User: How can an antibody grip a site that mixes exposed hydrophobic side chains, acidic helix residues and a loop offering mostly backbone? The target is hydrogenase maturation factor HypA from Streptomyces avermitilis.

Target: MHEMSVALAVIDQVEQAAQQAGDVTAVRSVRLQVGELAGVVPDSLSFCFELACAGTVLEGADLVTEEVPGRARCAPCAREWSVGMPPRLSCPECGGARVDLLSGRELQIVSVHWEDGRTHAQTREPISEER

Starting Fv: VH: QVQLVQSGAEVKKPGSSVKVSCKASGGSFPYYAIHWVRQAPGQGLEYLGYIDAGDGDTNYNEKFKGRVTITADKSTSTAYMELSSLRSEDTAVYYCARSIAVPGYNYLAYWGQGTMVTVSS VL: DVVMTQSPLSLPVTLGQPASISCRSSQSLLDSDGRTLLYWFQQRPGQSPRRLIYKASFRDSGVPDRFSGSGSGTDFTLKISRVEAEDVGVYYCMQSIQLPITFGQGTKLEIK

Predicted complex (target, then binder):
Amino acid sequence: MHEMSVALAVIDQVEQAAQQAGDVTAVRSVRLQVGELAGVVPDSLSFCFELACAGTVLEGADLVTEEVPGRARCAPCAREWSVGMPPRLSCPECGGARVDLLSGRELQIVSVHWEDGRTHAQTREPISEER
Amino acid sequence: QVQLVQSGAEVKKPGSSVKVSCKASGGSFPYYAIHWVRQAPGQGLEYLGYIDAGDGDTNYNEKFKGRVTITADKSTSTAYMELSSLRSEDTAVYYCARSIAVPGYNYLAYWGQGTMVTVSS
Amino acid sequence: DVVMTQSPLSLPVTLGQPASISCRSSQSLLDSDGRTLLYWFQQRPGQSPRRLIYKASFRDSGVPDRFSGSGSGTDFTLKISRVEAEDVGVYYCMQSIQLPITFGQGTKLEIK
């Protein structure tokens, strides 16, 4: 259910980009950044994407997911570390809990490749589940 | 390749019931809704209702309330539509069609071949 | 129920010429997510309906580019830029904003 909603939002954005580009008859691939902390399982997302693309301009398109690791920084110490899953949100240097997340919440289209000879349409708009 | 294959033609008497099957292939059945639409000879398309193949939720057109029952069998990836108390005006081709079971998406992208149901005395 | 009204109901067209079919709904087909839940179907003689256009303006996979959909709110149009012999059939608009799903009356396209 969650991954299906994300897949549909990706498809909506790609469809809008295809209309703006004009004369797009098919989509070859979609490259998506998925942060470690985004709450999205890439394999489940790819499955939902394939189901949802049927009959659309995206039918048969590859969804290529790029994982972005979760990283944090301690506000007092300026130390940076990889948080992992479950997230380690205590500074490894001072033990403090005042941390900033630097990355890992990404969920956005990086590029779309179309079959019409135009290949590098990039969108930077974040994917929203709340539609 | 997505295919919806329906059961064969039926000839029925008034007052009886008919049950039409629709076997789906080419995807994970519980993620779909199966819709039923009919077409009387020379007429337009008329919606009967759907079933969510995942949770079994149904919705029926009020015009057919009490006479239509839609079911699904996950183990065979098959949906069924049963219409009871048949009348001559129920003579039509009955189609199944598929959507993703998400409101507003991919409605009726794939259709079965249709099943002719003839109701005559 | 949402009423879908097509015009014309009969559309004779000369081969190679454009054709245009209008569909009007009794209420807006724009959903809360910004999608326009309007669809166009083609039914060739003796065949099942085939979806051509979804969300008012997007062509289904494998649909020739001479078909285009436009419109918003309550007023929609299907255009065929150059009619070919295989385009003969009946065209239906459909809405999915509210249950029950409803269709227009159909527009019969024929070559004159």
């Amino acid at each position: 259910m969650h991954e299906m909603s994300v897949a549909l939002a990706v498809i909506d954005q790609v469809e809008q980009a295809a209309q703006q580009a004009g004369d797009v008859t098919a989509v070859r691939s979609v490259r998506l950044q998925v942060g470690e902390l985004a709450g999205v399982v890439p394999d489940s997302l790819s499955f939902c994407f394939e189901l949802a693309c049927a009959g659309t301009v995206l039918e048969g398109a590859d969804l290529v997911t790029e994982e972005v690791p979760g990283r944090a920084r301690c506000a007092p110490c300026a130390r940076e570390w990889s948080v992992g899953m479950p997230p380690r949100l205590s500074c490894p240097e001072c033990g403090g809990a005042r941390v900033d997340l630097l990355s890992g919440r990404e969920l956005q289209i990086v590029s779309v490749h179309w079959e019409d000879g135009r290949t590098h349409a990039q969108t930077r708009e974040p994917i929203s589940e709340e539609r | 390749q997505v295919q919806l294959v329906q059961s064969g033609a039926e000839v029925k008497k008034p007052g009886s019931s008919v049950k039409v099957s629709c076997k789906a292939s080419g995807g994970s059945f519980p993620y779909y809704a199966i819709h039923w639409v009919r077409q009387a000879p020379g007429q337009g398309l008329e919606y009967l209702g759907y079933i969510d193949a995942g949770d079994g939720d149904t919705n029926y057109n009020e015009k057919f309330k009490g006479r239509v029952t839609i079911t699904a069998d996950k183990s065979t990836s098959t949906a069924y539509m049963e219409l009871s108390s048949l009348r001559s005006e129920d003579t039509a081709v009955y189609y199944c069609a598929r959507s993703i079971a998400v409101p507003g998406y991919n409605y009726l992208a794939y259709w079965g071949q249709g099943t002719m149901v003839t109701v005559s005395s | 129920d949402v009423v879908m009204t097509q015009s014309p109901l009969s559309l004779p067209v000369t081969l190679g010429q454009p054709a245009s079919i209008s569909c009007r709904s009794s209420q807006s087909l724009l959903d809360s997510d910004g999608r326009t839940l309007l669809y166009w179907f083609q039914q060739r003689p003796g065949q099942s309906p085939r979806r051509l256009i979804y969300k008012a303006s997007f062509r289904d996979s494998g649909v020739p580019d001479r078909f285009s959909g436009s419109g918003s709110g309550t007023d929609f149009t299907l255009k065929i830029s150059r009619v070919e012999a295989e385009d003969v059939g009946v065209y239906y608009c459909m809405q999915s904003i509210q249950l029950p799903i409803t269709f227009g009356q159909g527009t019969k396209l024929e070559i004159k």

Model: It must cover nonpolar surface without stranding polar groups. Here the heavy CDRs meet the target's M4, L8, F47 and L51, while the light chain faces D12, E15 and Q19. Both reach the loop around G55. All structures here are modeled, so every effect on binding is a prediction rather than a measurement.

Antibody residues are marked heavy or light, and the rest are HypA's. Numbering is sequential along each chain.

User: What does the first step, light K55→N with light D60→S, do?

Model: In CDR-L2, light K55 forms salt bridges with D12 and E15, and light D60 grazes G55. The pair ranks about level with the start, which remains the working design. Both replacements make only glancing contact, so those bridges seem dispensable, unless other changes compensate.

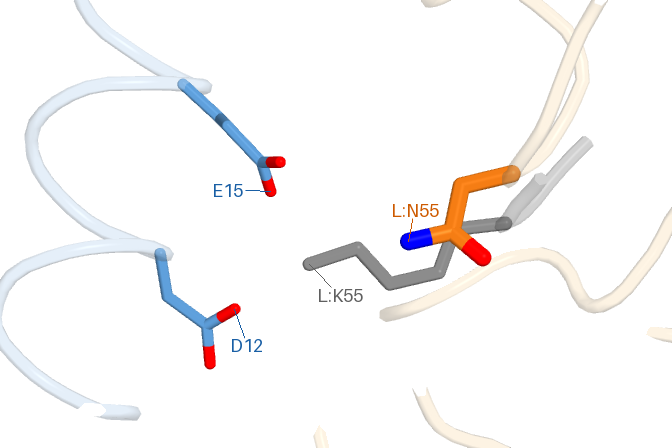
Light K55→N near D12 and E15, with the old side chain gray, the new one orange and target residues blue. These views use one predicted model apiece and draw its polar contacts as dashes; the text follows the consensus of the predictions, so the two can differ.

User: And heavy S28→K with light D33→N?

Model: Heavy S28 in CDR-H1 skims F47 and L51, while the backbone of light D33 in CDR-L1 hydrogen-bonds to R131. This variant is predicted to bind more tightly and becomes the working design. The lysine lies against F47 and L51 and pairs with E50, the asparagine meets E130, and light R35 bridges to E130. A more positive binder may suit this acidic surface, but neither mutation can be credited alone.

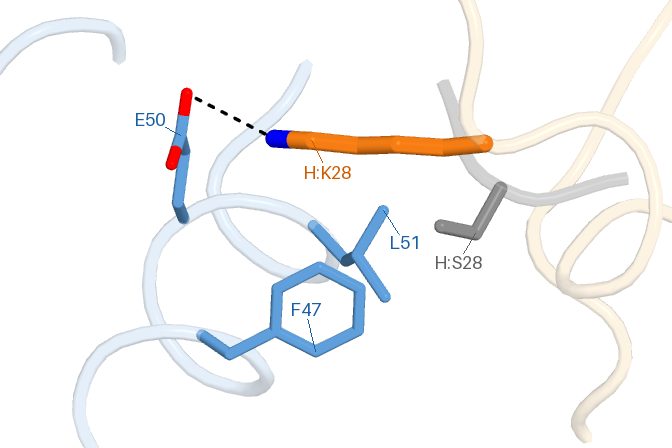
Heavy S28→K beside F47, E50 and L51.

User: What about heavy Y105→M with light S57→Y?

Model: Heavy Y105 in CDR-H3 touches L8 and A52, hydrogen-bonding to the latter's backbone, and light S57 bonds to Q19. The predicted effect is neutral, so neither mutation is kept. Both bonds go, but methionine still covers L8, now joined by heavy I100 and V102, which may offset the loss.

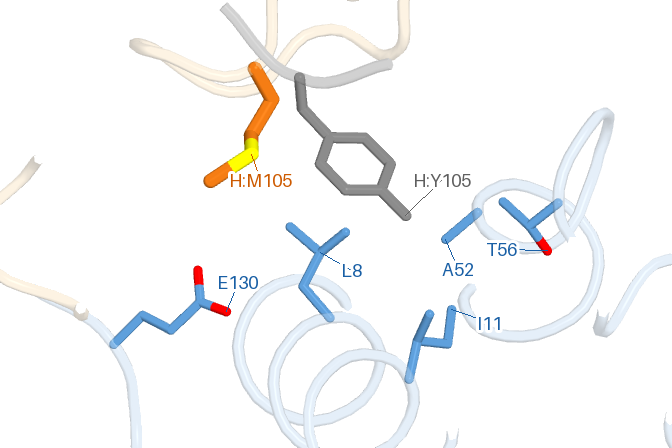
Heavy Y105→M near L8 and A52.

User: Suppose heavy Y105→R comes alone?

Model: Replacing that tyrosine against L8 and A52 leaves the ranking about the same, and tyrosine stays. Arginine keeps the L8 contact and adds salt bridges to D12 and E130, which perhaps only repay the cost of stripping water from the charges.

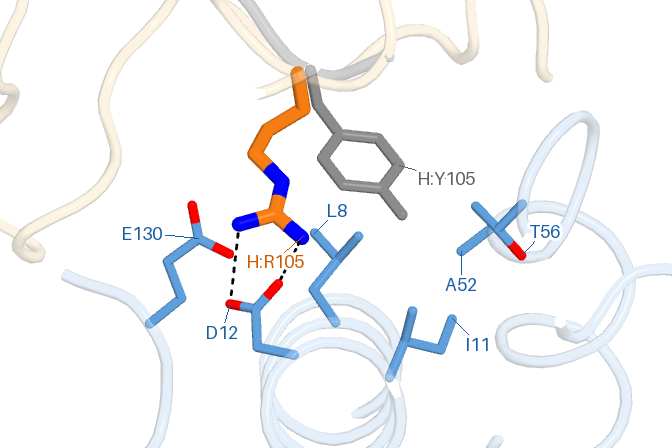
Heavy Y105→R among L8, D12, A52 and E130.

User: How do heavy V102→W and light S61→Y fare?

Model: Heavy V102 touches M4, and light S61 shares a backbone hydrogen bond with G55. The calculation has no real preference, and the working design stands. Tryptophan spreads over M1, M4, S5, L8 and E130, while tyrosine keeps the backbone bond and reaches A26 and E59. More contact alone is apparently not enough.

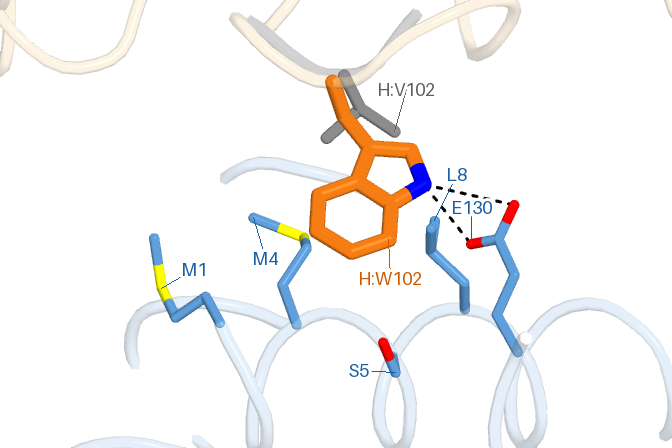
Heavy V102→W with M1, M4, S5, L8 and E130.

User: What happens with heavy N106→F and heavy A109→L?

Model: In CDR-H3, heavy N106 hydrogen-bonds to the A54 backbone, and heavy A109 has no stable contact. The pair ranks slightly higher, and both are carried forward. The pose shifts: leucine meets G55, phenylalanine finds no lasting partner, and heavy Y105 trades its A52 bond for one to D12. Covering the loop or reseating CDR-H3 could explain the small gain.

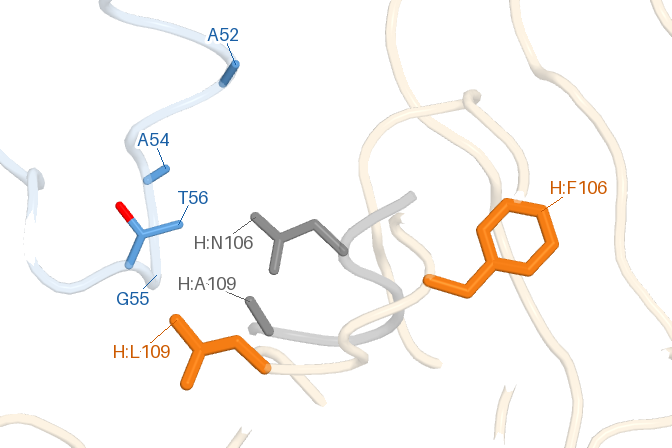
Heavy N106→F and A109→L near A52, A54, G55 and T56.

User: And light D60→F?

Model: Light D60 has no consistent contact at this point. The mutation is favored by the calculation and joins the working design. Phenylalanine rests on G55, heavy L109 extends to A54, light S61 regains its backbone bond to G55, and light R35 bridges to D12, although light R51 and Y54 lose bonds to the loop. Glycine leaves its backbone exposed, so a flat ring plausibly fits there better than a carboxylate.

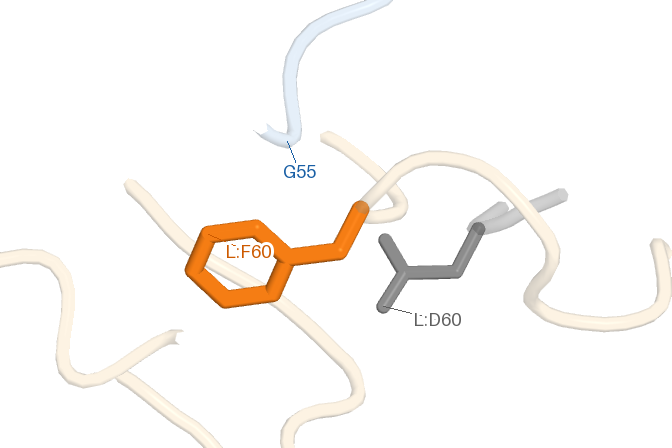
Light D60→F beside G55.

User: What of light L29→V with light N33→D?

Model: Light L29 is off the interface, and light N33 only brushes E130 and R131. Predicted binding hardly changes, and neither is adopted. Valine stays out of contact and aspartate just skims R131, suggesting that the target's tail contributes little here.

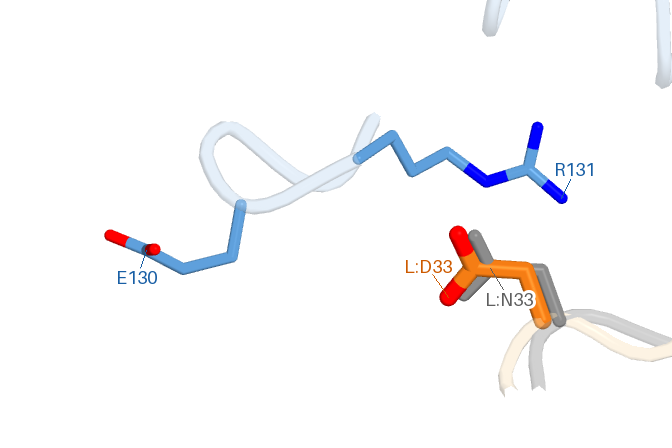
Light N33→D near E130 and R131.

User: How about heavy K28→S with light N33→Y?

Model: The lysine lies along F47 and L51, and the asparagine grazes the tail. The result is roughly a tie, so both remain. Serine still touches L51, while tyrosine makes no steady contact. The lysine appears unnecessary in this background.

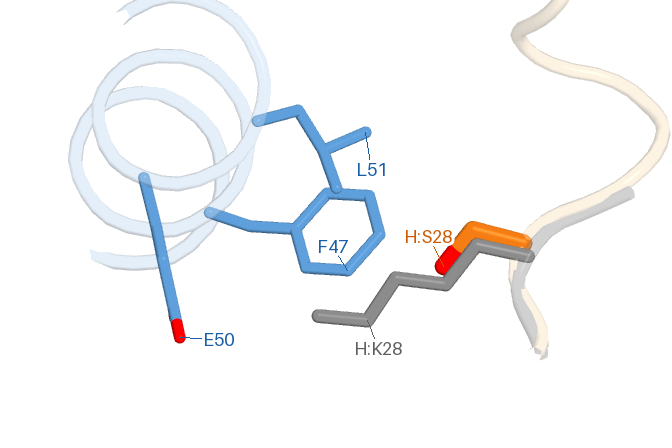
Heavy K28→S beside F47, E50 and L51.

User: And light N33→Y by itself?

Model: Exchanging that faint contact with E130 and R131 has a neutral predicted effect, and the mutation is dropped. Tyrosine now leans on R131, but light R35 loses its bridge to D12, so the changes may cancel.

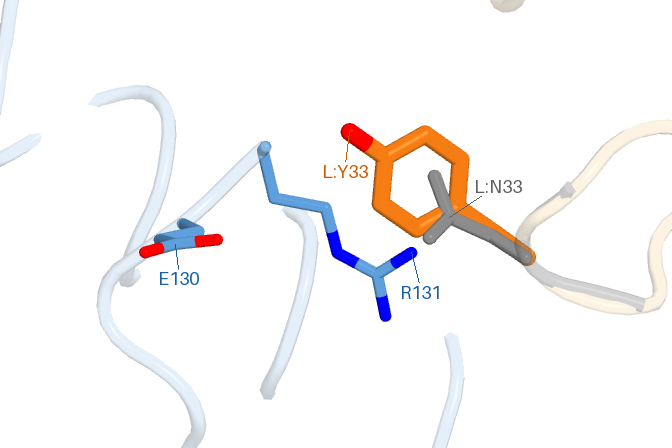
Light N33→Y near E130 and R131.

User: What does heavy Y105→H do?

Model: Heavy Y105 now contacts L8 and D12 and hydrogen-bonds to D12. Histidine ranks about equally and is not kept. It loses the bond but touches L8, as methionine and arginine do, so covering L8 may matter more than any particular polar partner.

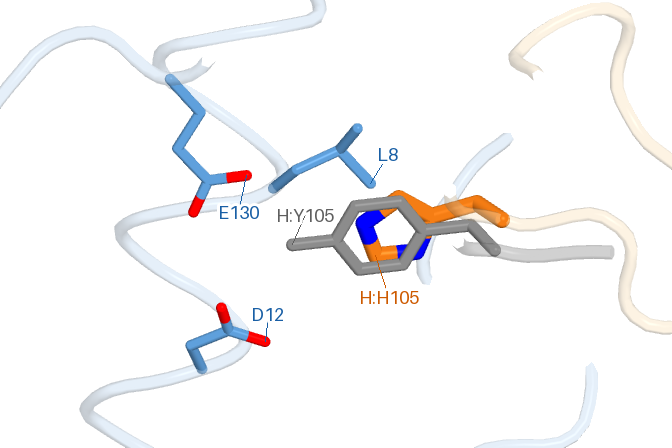
Heavy Y105→H with L8, D12 and E130.

User: What about heavy K28→P with light S32→E?

Model: Heavy K28 covers F47 and L51, while light S32 has no regular partner. This step is neither favored nor disfavored, leaving the working design alone. Proline reaches the same hydrophobic pair, which apparently needs no positive charge, and glutamate scarcely meets R131.

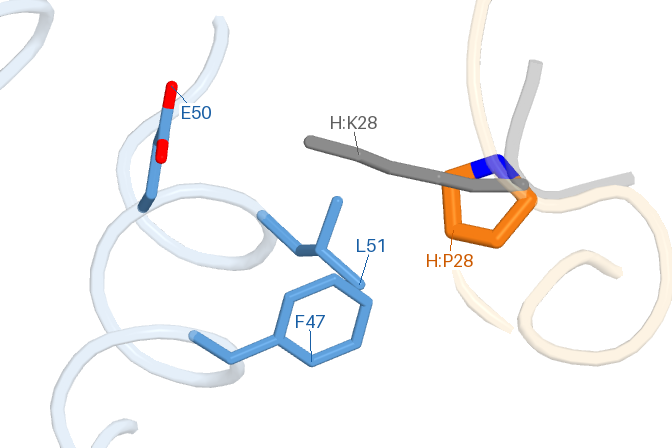
Heavy K28→P beside F47, E50 and L51.

User: And light F58→N?

Model: The ring of light F58 lies against E15 and Q19. Predicted binding is about unchanged, and phenylalanine stays. Asparagine hydrogen-bonds to Q19, probably a fair exchange on this polar stretch of helix.

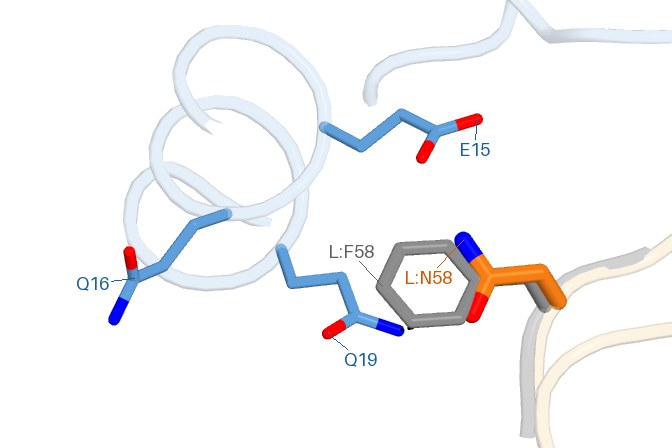
Light F58→N near E15, Q16 and Q19.

User: How do heavy Y31→T and heavy Y107→N compare?

Model: Heavy Y31 sits against F47 and L51, and heavy Y107 lightly touches T56. The predicted effect is slightly negative, so the pair is set aside. Threonine keeps both partners and asparagine grazes A54, but heavy K28 and Y32 lose L51, and heavy I100 loses L8. Thinner hydrophobic cover may be the cost, though either mutation could cause it.

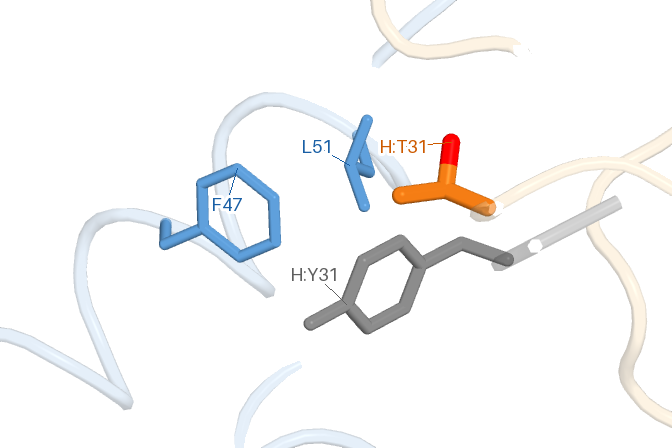
Heavy Y31→T beside F47 and L51.

User: What if heavy Y31→T comes with heavy I100→L?

Model: The tyrosine meets F47 and L51, and the isoleucine meets L8. This pair ranks alongside the working design without replacing it. Threonine again holds its partners, while leucine reaches M4, L51 and A52. Either leucine compensates, or the previous dip owes more to heavy Y107→N.

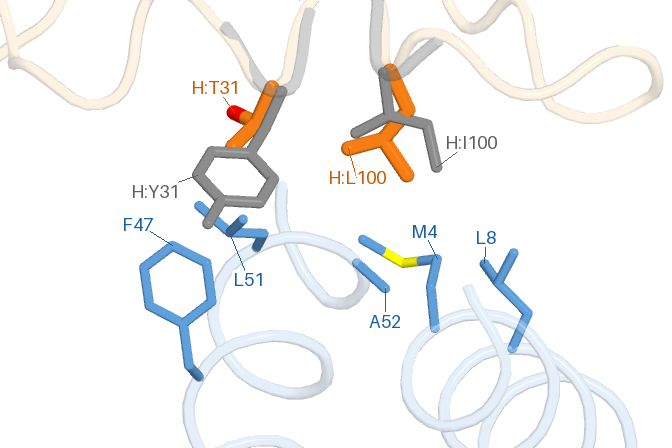
Heavy I100→L and Y31→T among M4, L8, F47, L51 and A52.

User: And heavy Y31→W?

Model: Enlarging the ring on F47 and L51 makes little difference to the calculation, so tyrosine is retained. Tryptophan adds M1, M4 and C48, but heavy Y32 loses L51. The patch may already be adequately covered.

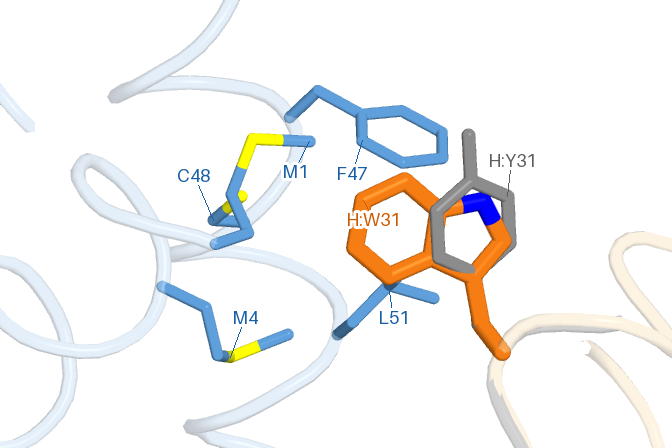
Heavy Y31→W with M1, M4, F47, C48 and L51.

User: What comes of heavy A33→G with light N33→D?

Model: Heavy A33 has no persistent contact, and light N33 is at the fringe of E130 and R131. The ranking holds steady, and neither is taken up. Neither new residue engages the target, which likely explains the tie.

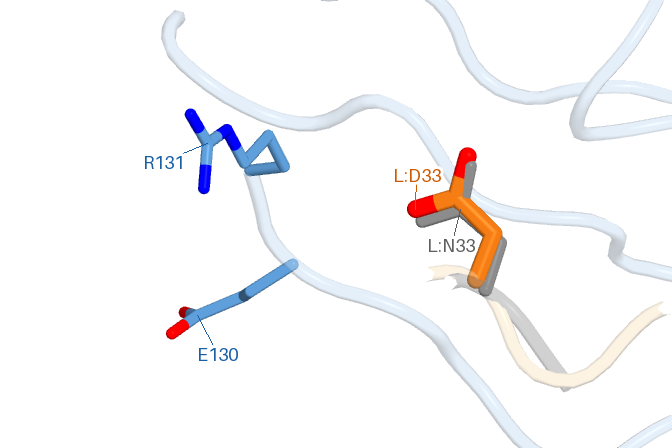
Light N33→D with E130 and R131.

User: What about light F60→L?

Model: Light F60 rests on G55. The variant is predicted to bind more weakly, so phenylalanine stays. Leucine meets T56 and V57 instead, the pose shifts, heavy L109 loses A54, and light S61 loses its backbone bond to G55. This suggests that the ring's shape matters beyond its hydrophobicity.

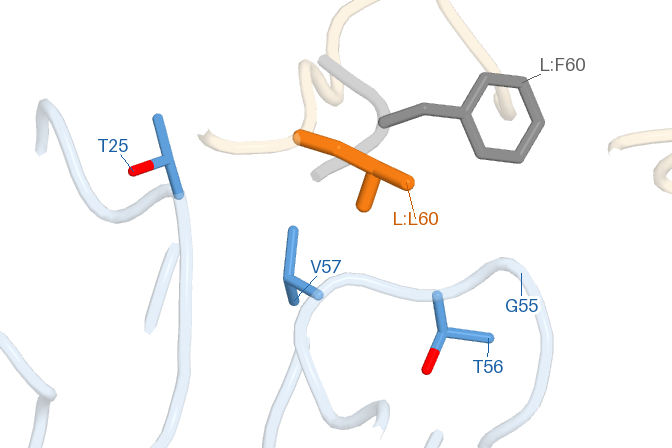
Light F60→L near G55, T56 and V57, with the old binder laid onto the new pose.

User: Which design is best overall?

Model: The one carrying heavy S28→K, N106→F and A109→L with light D33→N and D60→F. It ranks far higher than the start, and its interface is modeled with confidence.

Final Fv: VH: QVQLVQSGAEVKKPGSSVKVSCKASGGKFPYYAIHWVRQAPGQGLEYLGYIDAGDGDTNYNEKFKGRVTITADKSTSTAYMELSSLRSEDTAVYYCARSIAVPGYFYLLYWGQGTMVTVSS VL: DVVMTQSPLSLPVTLGQPASISCRSSQSLLDSNGRTLLYWFQQRPGQSPRRLIYKASFRFSGVPDRFSGSGSGTDFTLKISRVEAEDVGVYYCMQSIQLPITFGQGTKLEIK

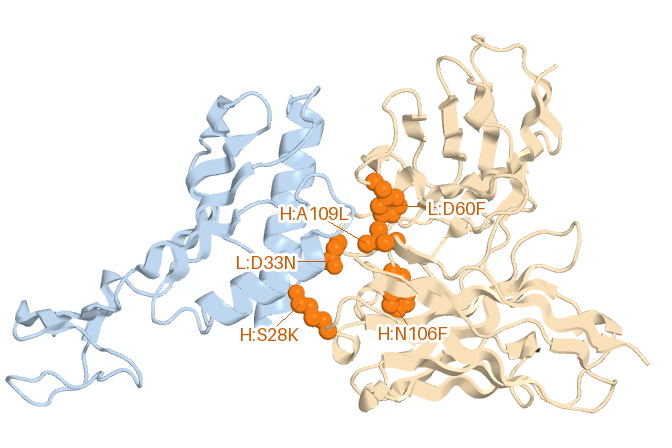
The final complex, with HypA pale blue, the antibody pale orange and side chains that differ from the start as orange spheres.

User: So what does this target want from a binder?

Model: The predictions most clearly favor a flat aromatic side chain at light 60, over G55, where phenylalanine outranks both aspartate and leucine as a single change. Heavy L109 and the light S61 backbone hold the same loop, although the leucine's slight benefit cannot be separated from that of heavy F106.

They also favor keeping nonpolar cover on F47 and L51 through heavy 28, 31 and 32, and on L8 through heavy 100, 102 and 105, where varied side chains serve. Light R35, Y54, K55, S57 and F58 face D12, E15 and Q19, mostly with positive charges or hydrogen-bonding groups, yet no bond tested there looks essential.

Extra bulk, extra salt bridges and further changes facing the target's tail bring no predicted gain. What the predictions disfavor is giving up the ring at light 60 and, more mildly, shrinking heavy Y31 and Y107 together.